The target is a PilZ domain-containing protein from Terriglobus roseus.

Target sequence: MADKFQHEPAQPQIRLQGFTHSQHAVLLPRLTRAIDVAGGWVLRRRVLSATAVELSIELQFPALPEIYGALLGCGLQLTRDSHHALSERCNCSLHMRPRRGTSSYLLIRLEVHFRPEPIQPLDPTRP

Starting binder: QLEEELFDDSMQRQYGRVFLLAYRKFQKKISKGKKKKAYKKFDKFRKVFLKIIAEQEKKNSKKKAIEHMEILEKLLDNDDDDDEEDELLDLLLR

Folding the sequences together gives this model.
Amino acid sequence: MADKFQHEPAQPQIRLQGFTHSQHAVLLPRLTRAIDVAGGWVLRRRVLSATAVELSIELQFPALPEIYGALLGCGLQLTRDSHHALSERCNCSLHMRPRRGTSSYLLIRLEVHFRPEPIQPLDPTRP
Amino acid sequence: QLEEELFDDSMQRQYGRVFLLAYRKFQKKISKGKKKKAYKKFDKFRKVFLKIIAEQEKKNSKKKAIEHMEILEKLLDNDDDDDEEDELLDLLLR
């Protein structure tokens, strides 16, 4: 399916990219649990390729620093642009007044790229 | 087995933990009315944090990682010493 139904509403979004040498069967449950504990919610998982998955994560804006810490805590290596985007938004979060009464939701679209570890050159038998 | 932690992953956890500590510290100072100084110090911390991450991506050294963590922790403890913070930034930049 092409993106011909891609009509995104006017809500704030952050696109992030990270990579891992962990297998998807290990990392995705760990990420989902850490995100939940941090106050976010994985709305959707979408397979982008044999080696990449997109997670759509919803959170209220004040939870963003906890989400950032959770991503790092799971060992996901974020790109430099992703670090900049997250830390800048956390800086903005410090400036927001709790009394504004605006419940701001943030949508994170996180691409997780699974890279194999460097192949051990020797022995497919036991190490 | 489930609790086996990889050594390489421990530095990324430390970066996450230290960032959260900084955020909470300066958020508390803002709630106590020290807004201008706290905004300025968190922004300085954030810039150093990003620089350290970029340096670790280029050359991952355990010795440098320890030095970088000490710089970040000093920024958290420094209440009012801009000259010391400038020296830490100069050491990082070389």
């Amino acid at each position: 399916m092409a993106d011909k139904f891609q009509h995104e509403p006017a809500q704030p979004q952050i696109r992030l990219q990270g990579f891992t040498h962990s297998q998807h069967a290990v990392l995705l449950p760990r990420l989902t649990r850490a995100i939940d504990v941090a106050g976010g919610w994985v709305l959707r998982r979408r397979v982008l390729s044999a080696t990449a998955v997109e997670l759509s994560i919803e959170l209220q804006f004040p939870a963003l620093p906890e989400i950032y810490g959770a991503l790092l805590g799971c060992g996901l290596q974020l790109t430099r642009d992703s670090h900049h985007a997250l830390s800048e938004r956390c800086n903005c979060s410090l400036h927001m007044r709790p009394r504004r009464g605006t419940s701001s939701y943030l949508l994170i679209r996180l691409e997780v790229h699974f890279r194999p570890e460097p192949i051990q050159p020797l022995d497919p038998t036991r190490p | 087995q489930l609790e086996e932690e990889l050594f390489d992953d421990s530095m990324q956890r430390q970066y996450g933990r230290v960032f959260l500590l900084a955020y909470r510290k300066f958020q508390k100072k803002i709630s106590k009315g020290k807004k201008k100084k706290a905004y300025k110090k968190f922004d300085k911390f954030r810039k150093v944090f990003l620089k350290i991450i970029a340096e670790q991506e280029k050359k991952n050294s355990k010795k440098k990682a320890i030095e970088h963590m000490e710089i970040l922790e000093k920024l958290l403890d420094n209440d009012d010493d801009d000259d010391e913070e400038d020296e830490l930034l100069d050491l990082l930049l070389r």

All structures and binding effects here are computed rather than measured, and may be mistaken.

The first candidate makes the binder edit K35D, and predicted binding is essentially unchanged. K35, on helix 2, lies near the target's R97, another positive charge. Aspartate removes that repulsion but finds no lasting partner, which suggests the pairing costs little. The starting design remains the parent, the best design so far, on which each candidate is built and against which it is judged.

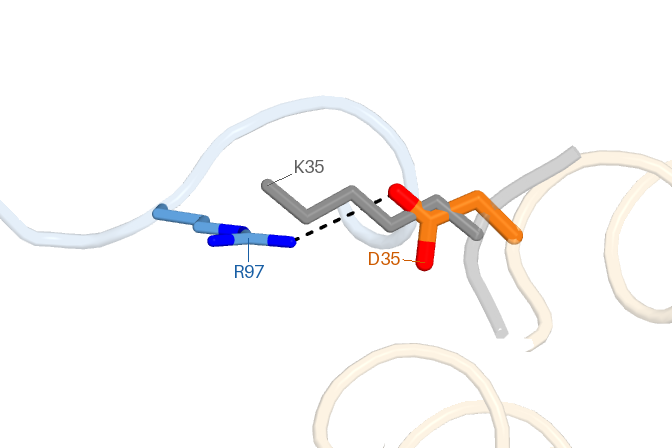
K35D beside target R97, with the old side chain in gray, the new one in orange and target residues in blue. In every panel, a dashed line is a polar contact in that particular model; the text goes by what most predictions agree on, which may be fewer bonds.

Y39T, also on helix 2, leaves predicted affinity about level, so the parent stays. The tyrosine rests against target L94 and H95, while the shorter threonine reaches only H95. New contacts may offset the loss: binder K35 hydrogen-bonds to the backbone of H95, and binder E57 forms a salt bridge with target R80.

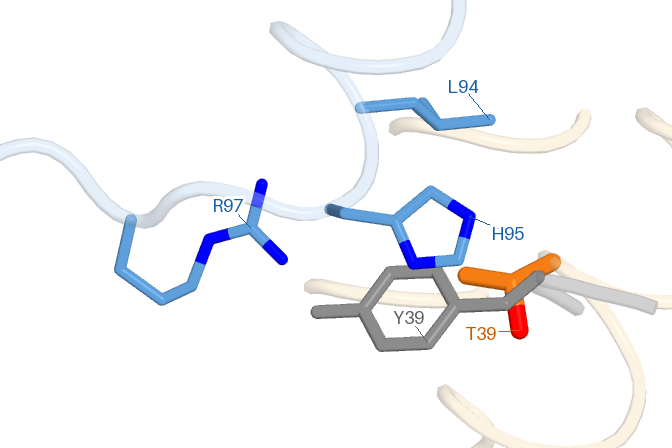
Y39T with target L94, H95 and R97.

With F19L/E57Q, the modelled interaction gets weaker, and both edits are dropped. On helix 1, F19 spans target Y68, S87 and C90, but leucine keeps only Y68, and binder L20 and Y23 lose contacts too. On helix 2, Q57 gains a hydrogen bond to the backbone of target L78. Losing the ring is a plausible cause, though the paired edits cannot be separated here.

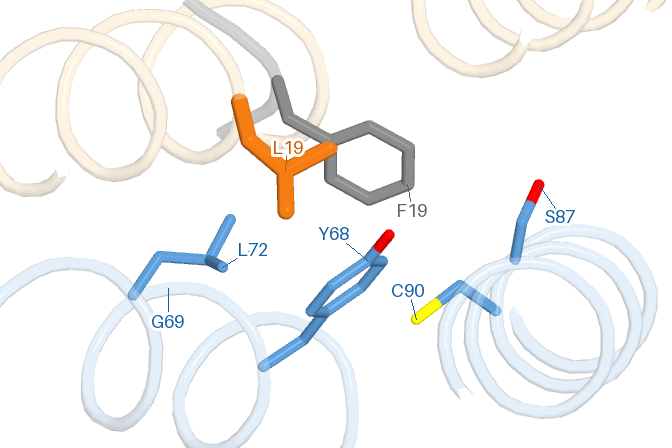
F19L among target Y68, G69, L72, S87 and C90.

Predicted affinity is lower for L20A. This helix 1 leucine lies against target P65 and E66, which alanine only grazes. The smaller side chain probably buries too little surface, despite new contacts from binder F42 and L50, and leucine is retained.

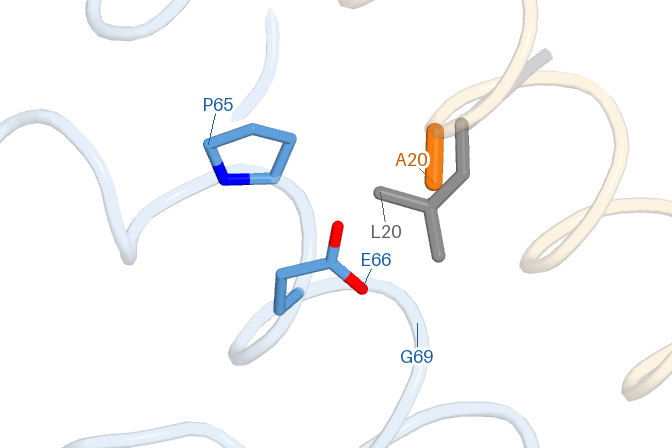
L20A with target P65, E66 and G69.

F19M is computed to be strongly unfavorable. The binder can no longer be placed reliably on the target, so there are no new contacts to inspect. Methionine, like leucine, is hydrophobic, which suggests that the surface formed by target Y68, S87 and C90 specifically suits a broad, rigid ring.

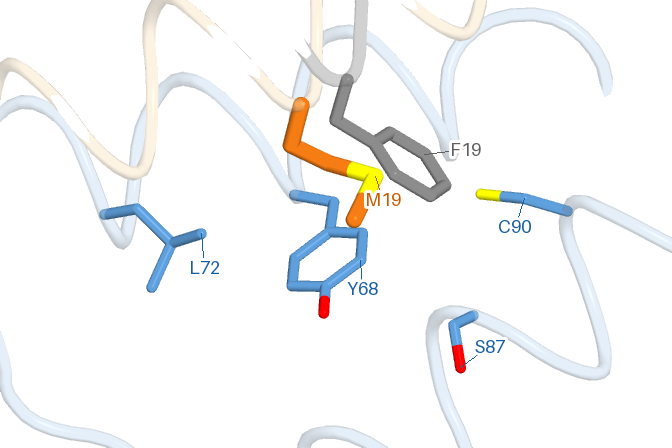
F19M with target Y68, L72, S87 and C90.

For L20E, predicted binding is greatly reduced. Glutamate holds neither of the leucine's contacts with target P65 and E66, and binder F19 and Y23 lose some of theirs as the interface rearranges. A carboxylate next to the acidic E66 probably adds repulsion to the lost packing, which would explain a larger penalty than for alanine.

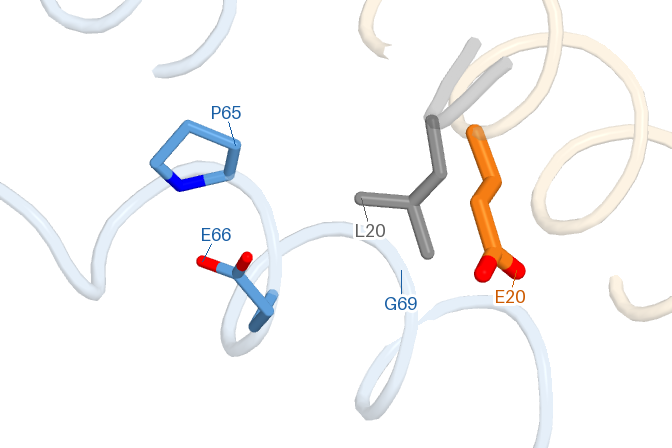
L20E with target P65, E66 and G69.

The predicted effect of Q27S, on helix 1, is positive. Glutamine leans on target L94, whereas serine hydrogen-bonds to target R97. Elsewhere, binder E57 gains a salt bridge to target R80, while binder Y23 packs less closely with target S93. The new polar contacts may account for the gain, and this candidate becomes the parent.

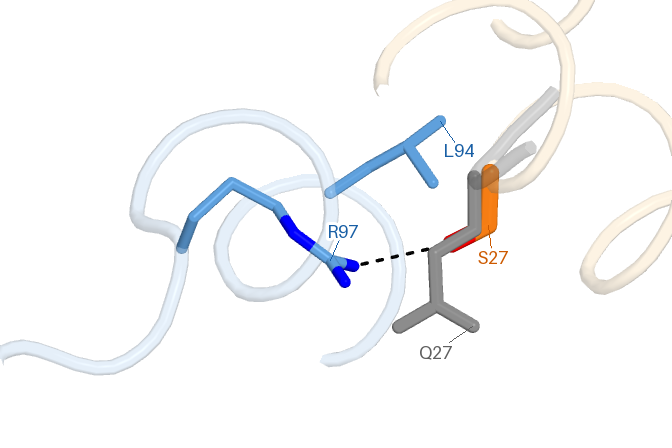
Q27S beside target L94 and R97.

With E5A, near the start of helix 1, predicted affinity is higher. The glutamate sits close to a like charge, target E117. Alanine removes that charge and settles against target H21, so both reduced repulsion and added packing may help. The parent now carries E5A/Q27S.

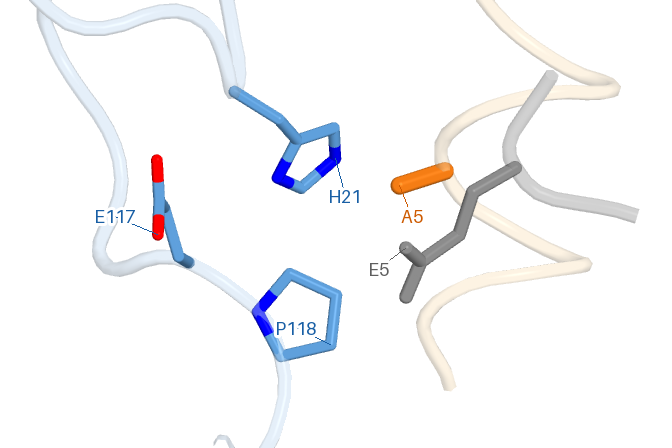
E5A with target H21, E117 and P118.

R24M has a negative predicted effect and is not kept. From helix 1, R24 forms a salt bridge with target E66. Methionine makes no persistent contact, and binder L20 slips away from target G69. A long side chain alone seems unable to replace a positive charge opposite this acidic residue.

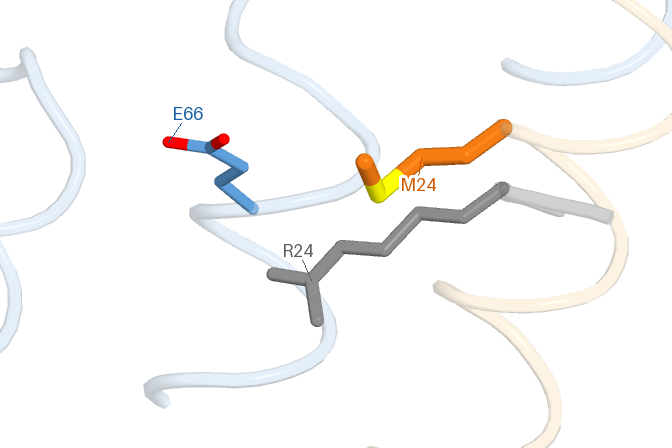
R24M beside target E66.

Predicted binding hardly moves with F26N, and the parent is retained. F26, on helix 1, has no regular target partner, and asparagine merely brushes target L94. Binder Q12 loses contact with target Q77, as do binder D43 and R46 with target N91, apparently at little cost.

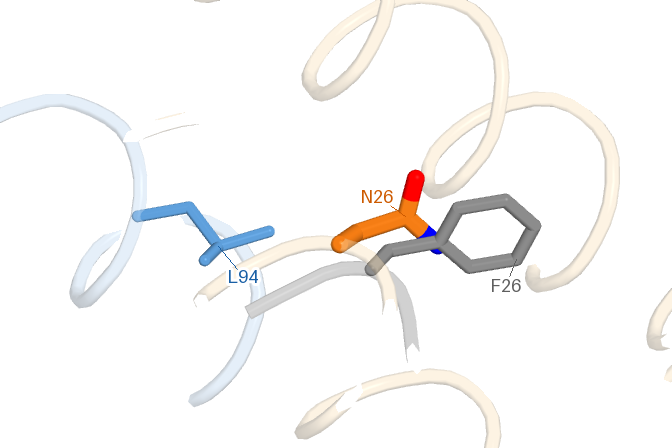
F26N beside target L94.

The modelled interaction gets much weaker with L50R. On helix 2, leucine nestles against target H83 and H84. Arginine trades that packing for a salt bridge to target E88, and binder F19, L20 and Y23 each lose a partner. The new ion pair appears to be poor compensation for a disturbed hydrophobic fit.

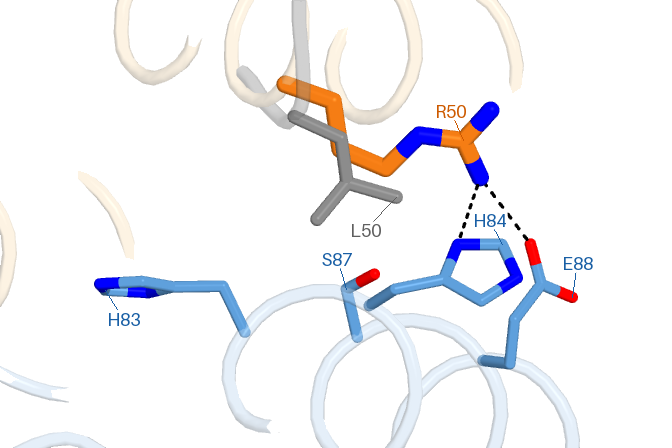
L50R with target H83, H84, S87 and E88.

At the same position, L50N has a strongly negative predicted effect, and no dependable bound arrangement emerges. Asparagine is close to leucine in size but polar. Together with the arginine result, this suggests that the rings of target H83 and H84 prefer a nonpolar neighbor.

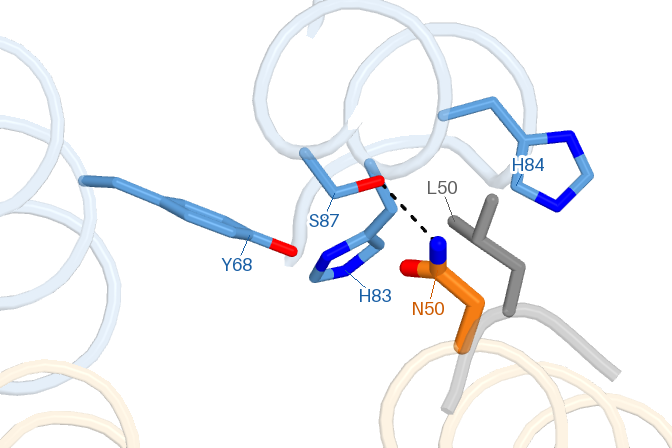
L50N with target Y68, H83, H84 and S87.

R13L/Y39H, an edit on each helix, gives far lower predicted affinity and is discarded. Leucine keeps the contact with target G73 and removes a like charge near target R30, while histidine still meets target L94 and H95. Binder L20 and R46 lose touch with target G69 and E88, respectively. These modest changes do not explain so large a drop, and neither edit can be singled out.

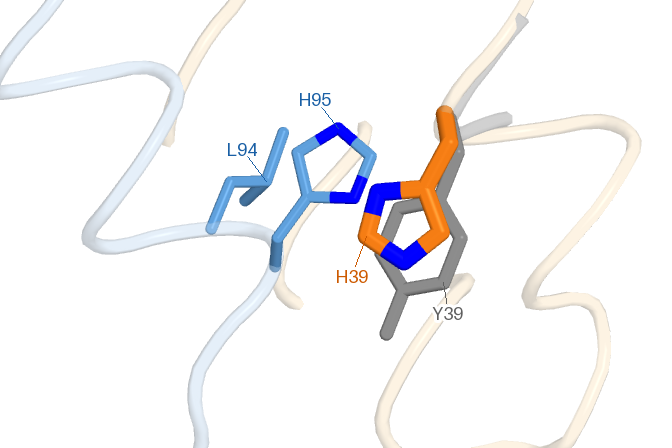
Y39H with target L94 and H95.

Predicted binding is improved by D8S/Y23F, both on helix 1. Aspartate scarcely reaches target Q77, but serine hydrogen-bonds to it. Phenylalanine gives up the tyrosine's hydrogen bond to target S93 while keeping its ring against target P65, C90 and L94, and binder D43 loses a hydrogen bond to target N91. The tyrosine hydroxyl looks dispensable, although either edit could supply the gain. Both join the parent.

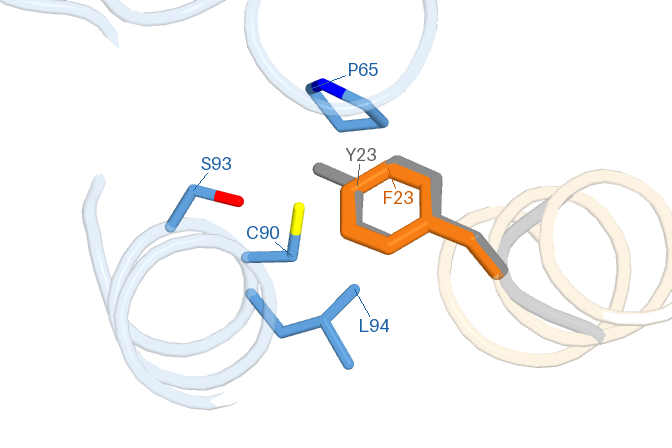
Y23F among target P65, C90, S93 and L94.

S27R/L50W is computed to be highly unfavorable, with no trustworthy placement of the binder. In this parent, S27 only skims target L94 and no longer bonds to target R97, while L50 still fits against target H83 and H84. Tryptophan may be too bulky there, or arginine may be repelled by R97; this candidate cannot distinguish the two.

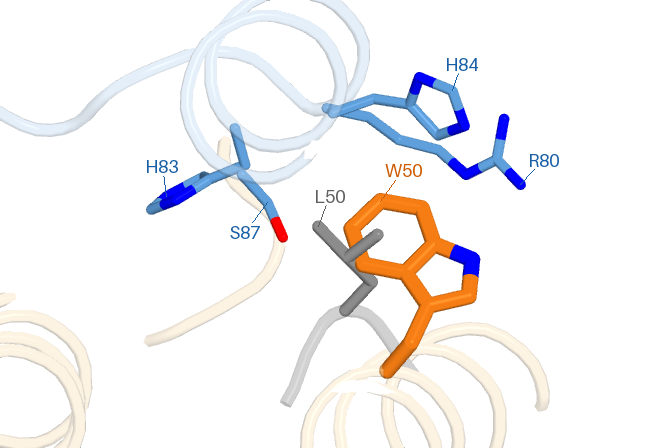
L50W with target R80, H83, H84 and S87.

With E57M, predicted binding is reduced, so glutamate stays. Methionine lies along target T79 and R80 but cannot keep the salt bridge to R80, and binder A5 loses contact with target H21. As at binder position 24, complementary charge seems to be worth more than a neutral chain.

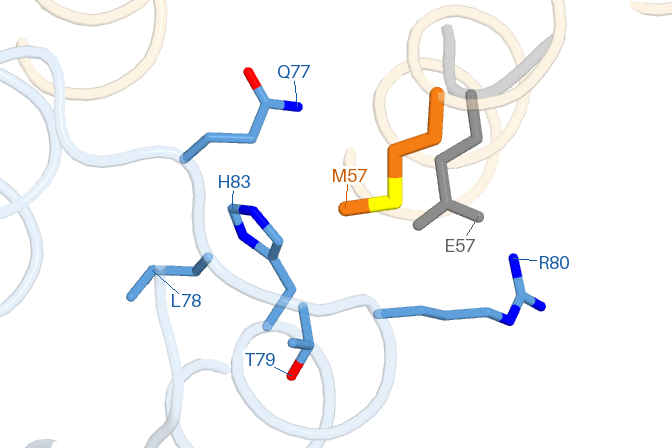
E57M with target Q77, L78, T79, R80 and H83.

F49R makes the modelled interaction far weaker and is rejected. The helix 2 phenylalanine sits against target Y68, whereas the arginine candidate has no well-defined bound position. Putting a charge into this aromatic contact probably carries a heavy cost in shedding water.

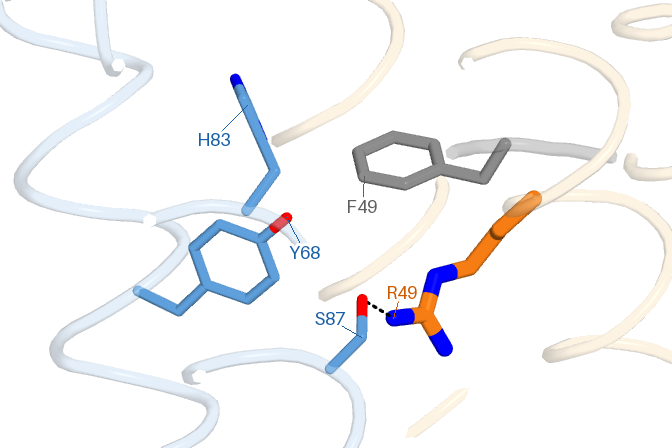
F49R with target Y68, H83 and S87.

The best design overall is E5A/D8S/Y23F/Q27S, with much higher predicted affinity than the start and a confidently modelled interface.

Final binder: QLEEALFSDSMQRQYGRVFLLAFRKFSKKISKGKKKKAYKKFDKFRKVFLKIIAEQEKKNSKKKAIEHMEILEKLLDNDDDDDEEDELLDLLLR

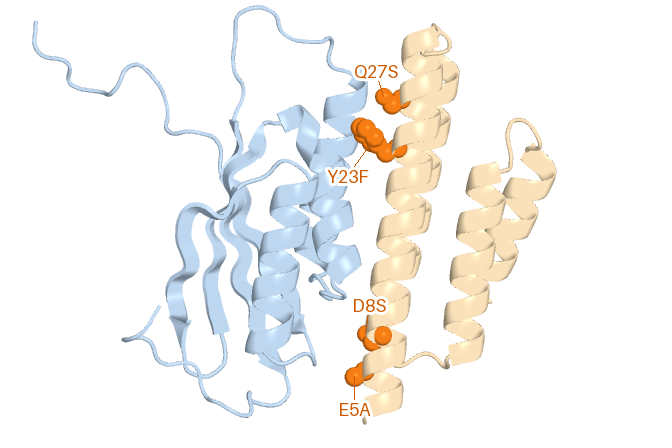
The final complex, with the target in pale blue, the binder in pale orange and the side chains that differ from the start as orange spheres.

Against this target, the predictions favor a hydrophobic face built from two helices. Aromatic binder residues carry its center: F19 and F49 on target Y68, and F23 on target P65, C90 and L94. Leucine suits binder position 20, against target P65, E66 and G69, and position 50, against target H83 and H84. Binder I30, Y39, F42 and I53 extend this face, though only Y39 is tested, and it tolerates threonine.

Around that center, the predictions favor complementary charges, with binder R24 facing target E66 and binder E57 facing target R80. They also favor small, neutral side chains on helix 1: alanine at 5, serine at 27 and, at least alongside Y23F, serine at 8. The changes to avoid are removing the ring at 19, shrinking L20, putting polar or charged groups at 20, 49 or 50, and giving up either salt bridge.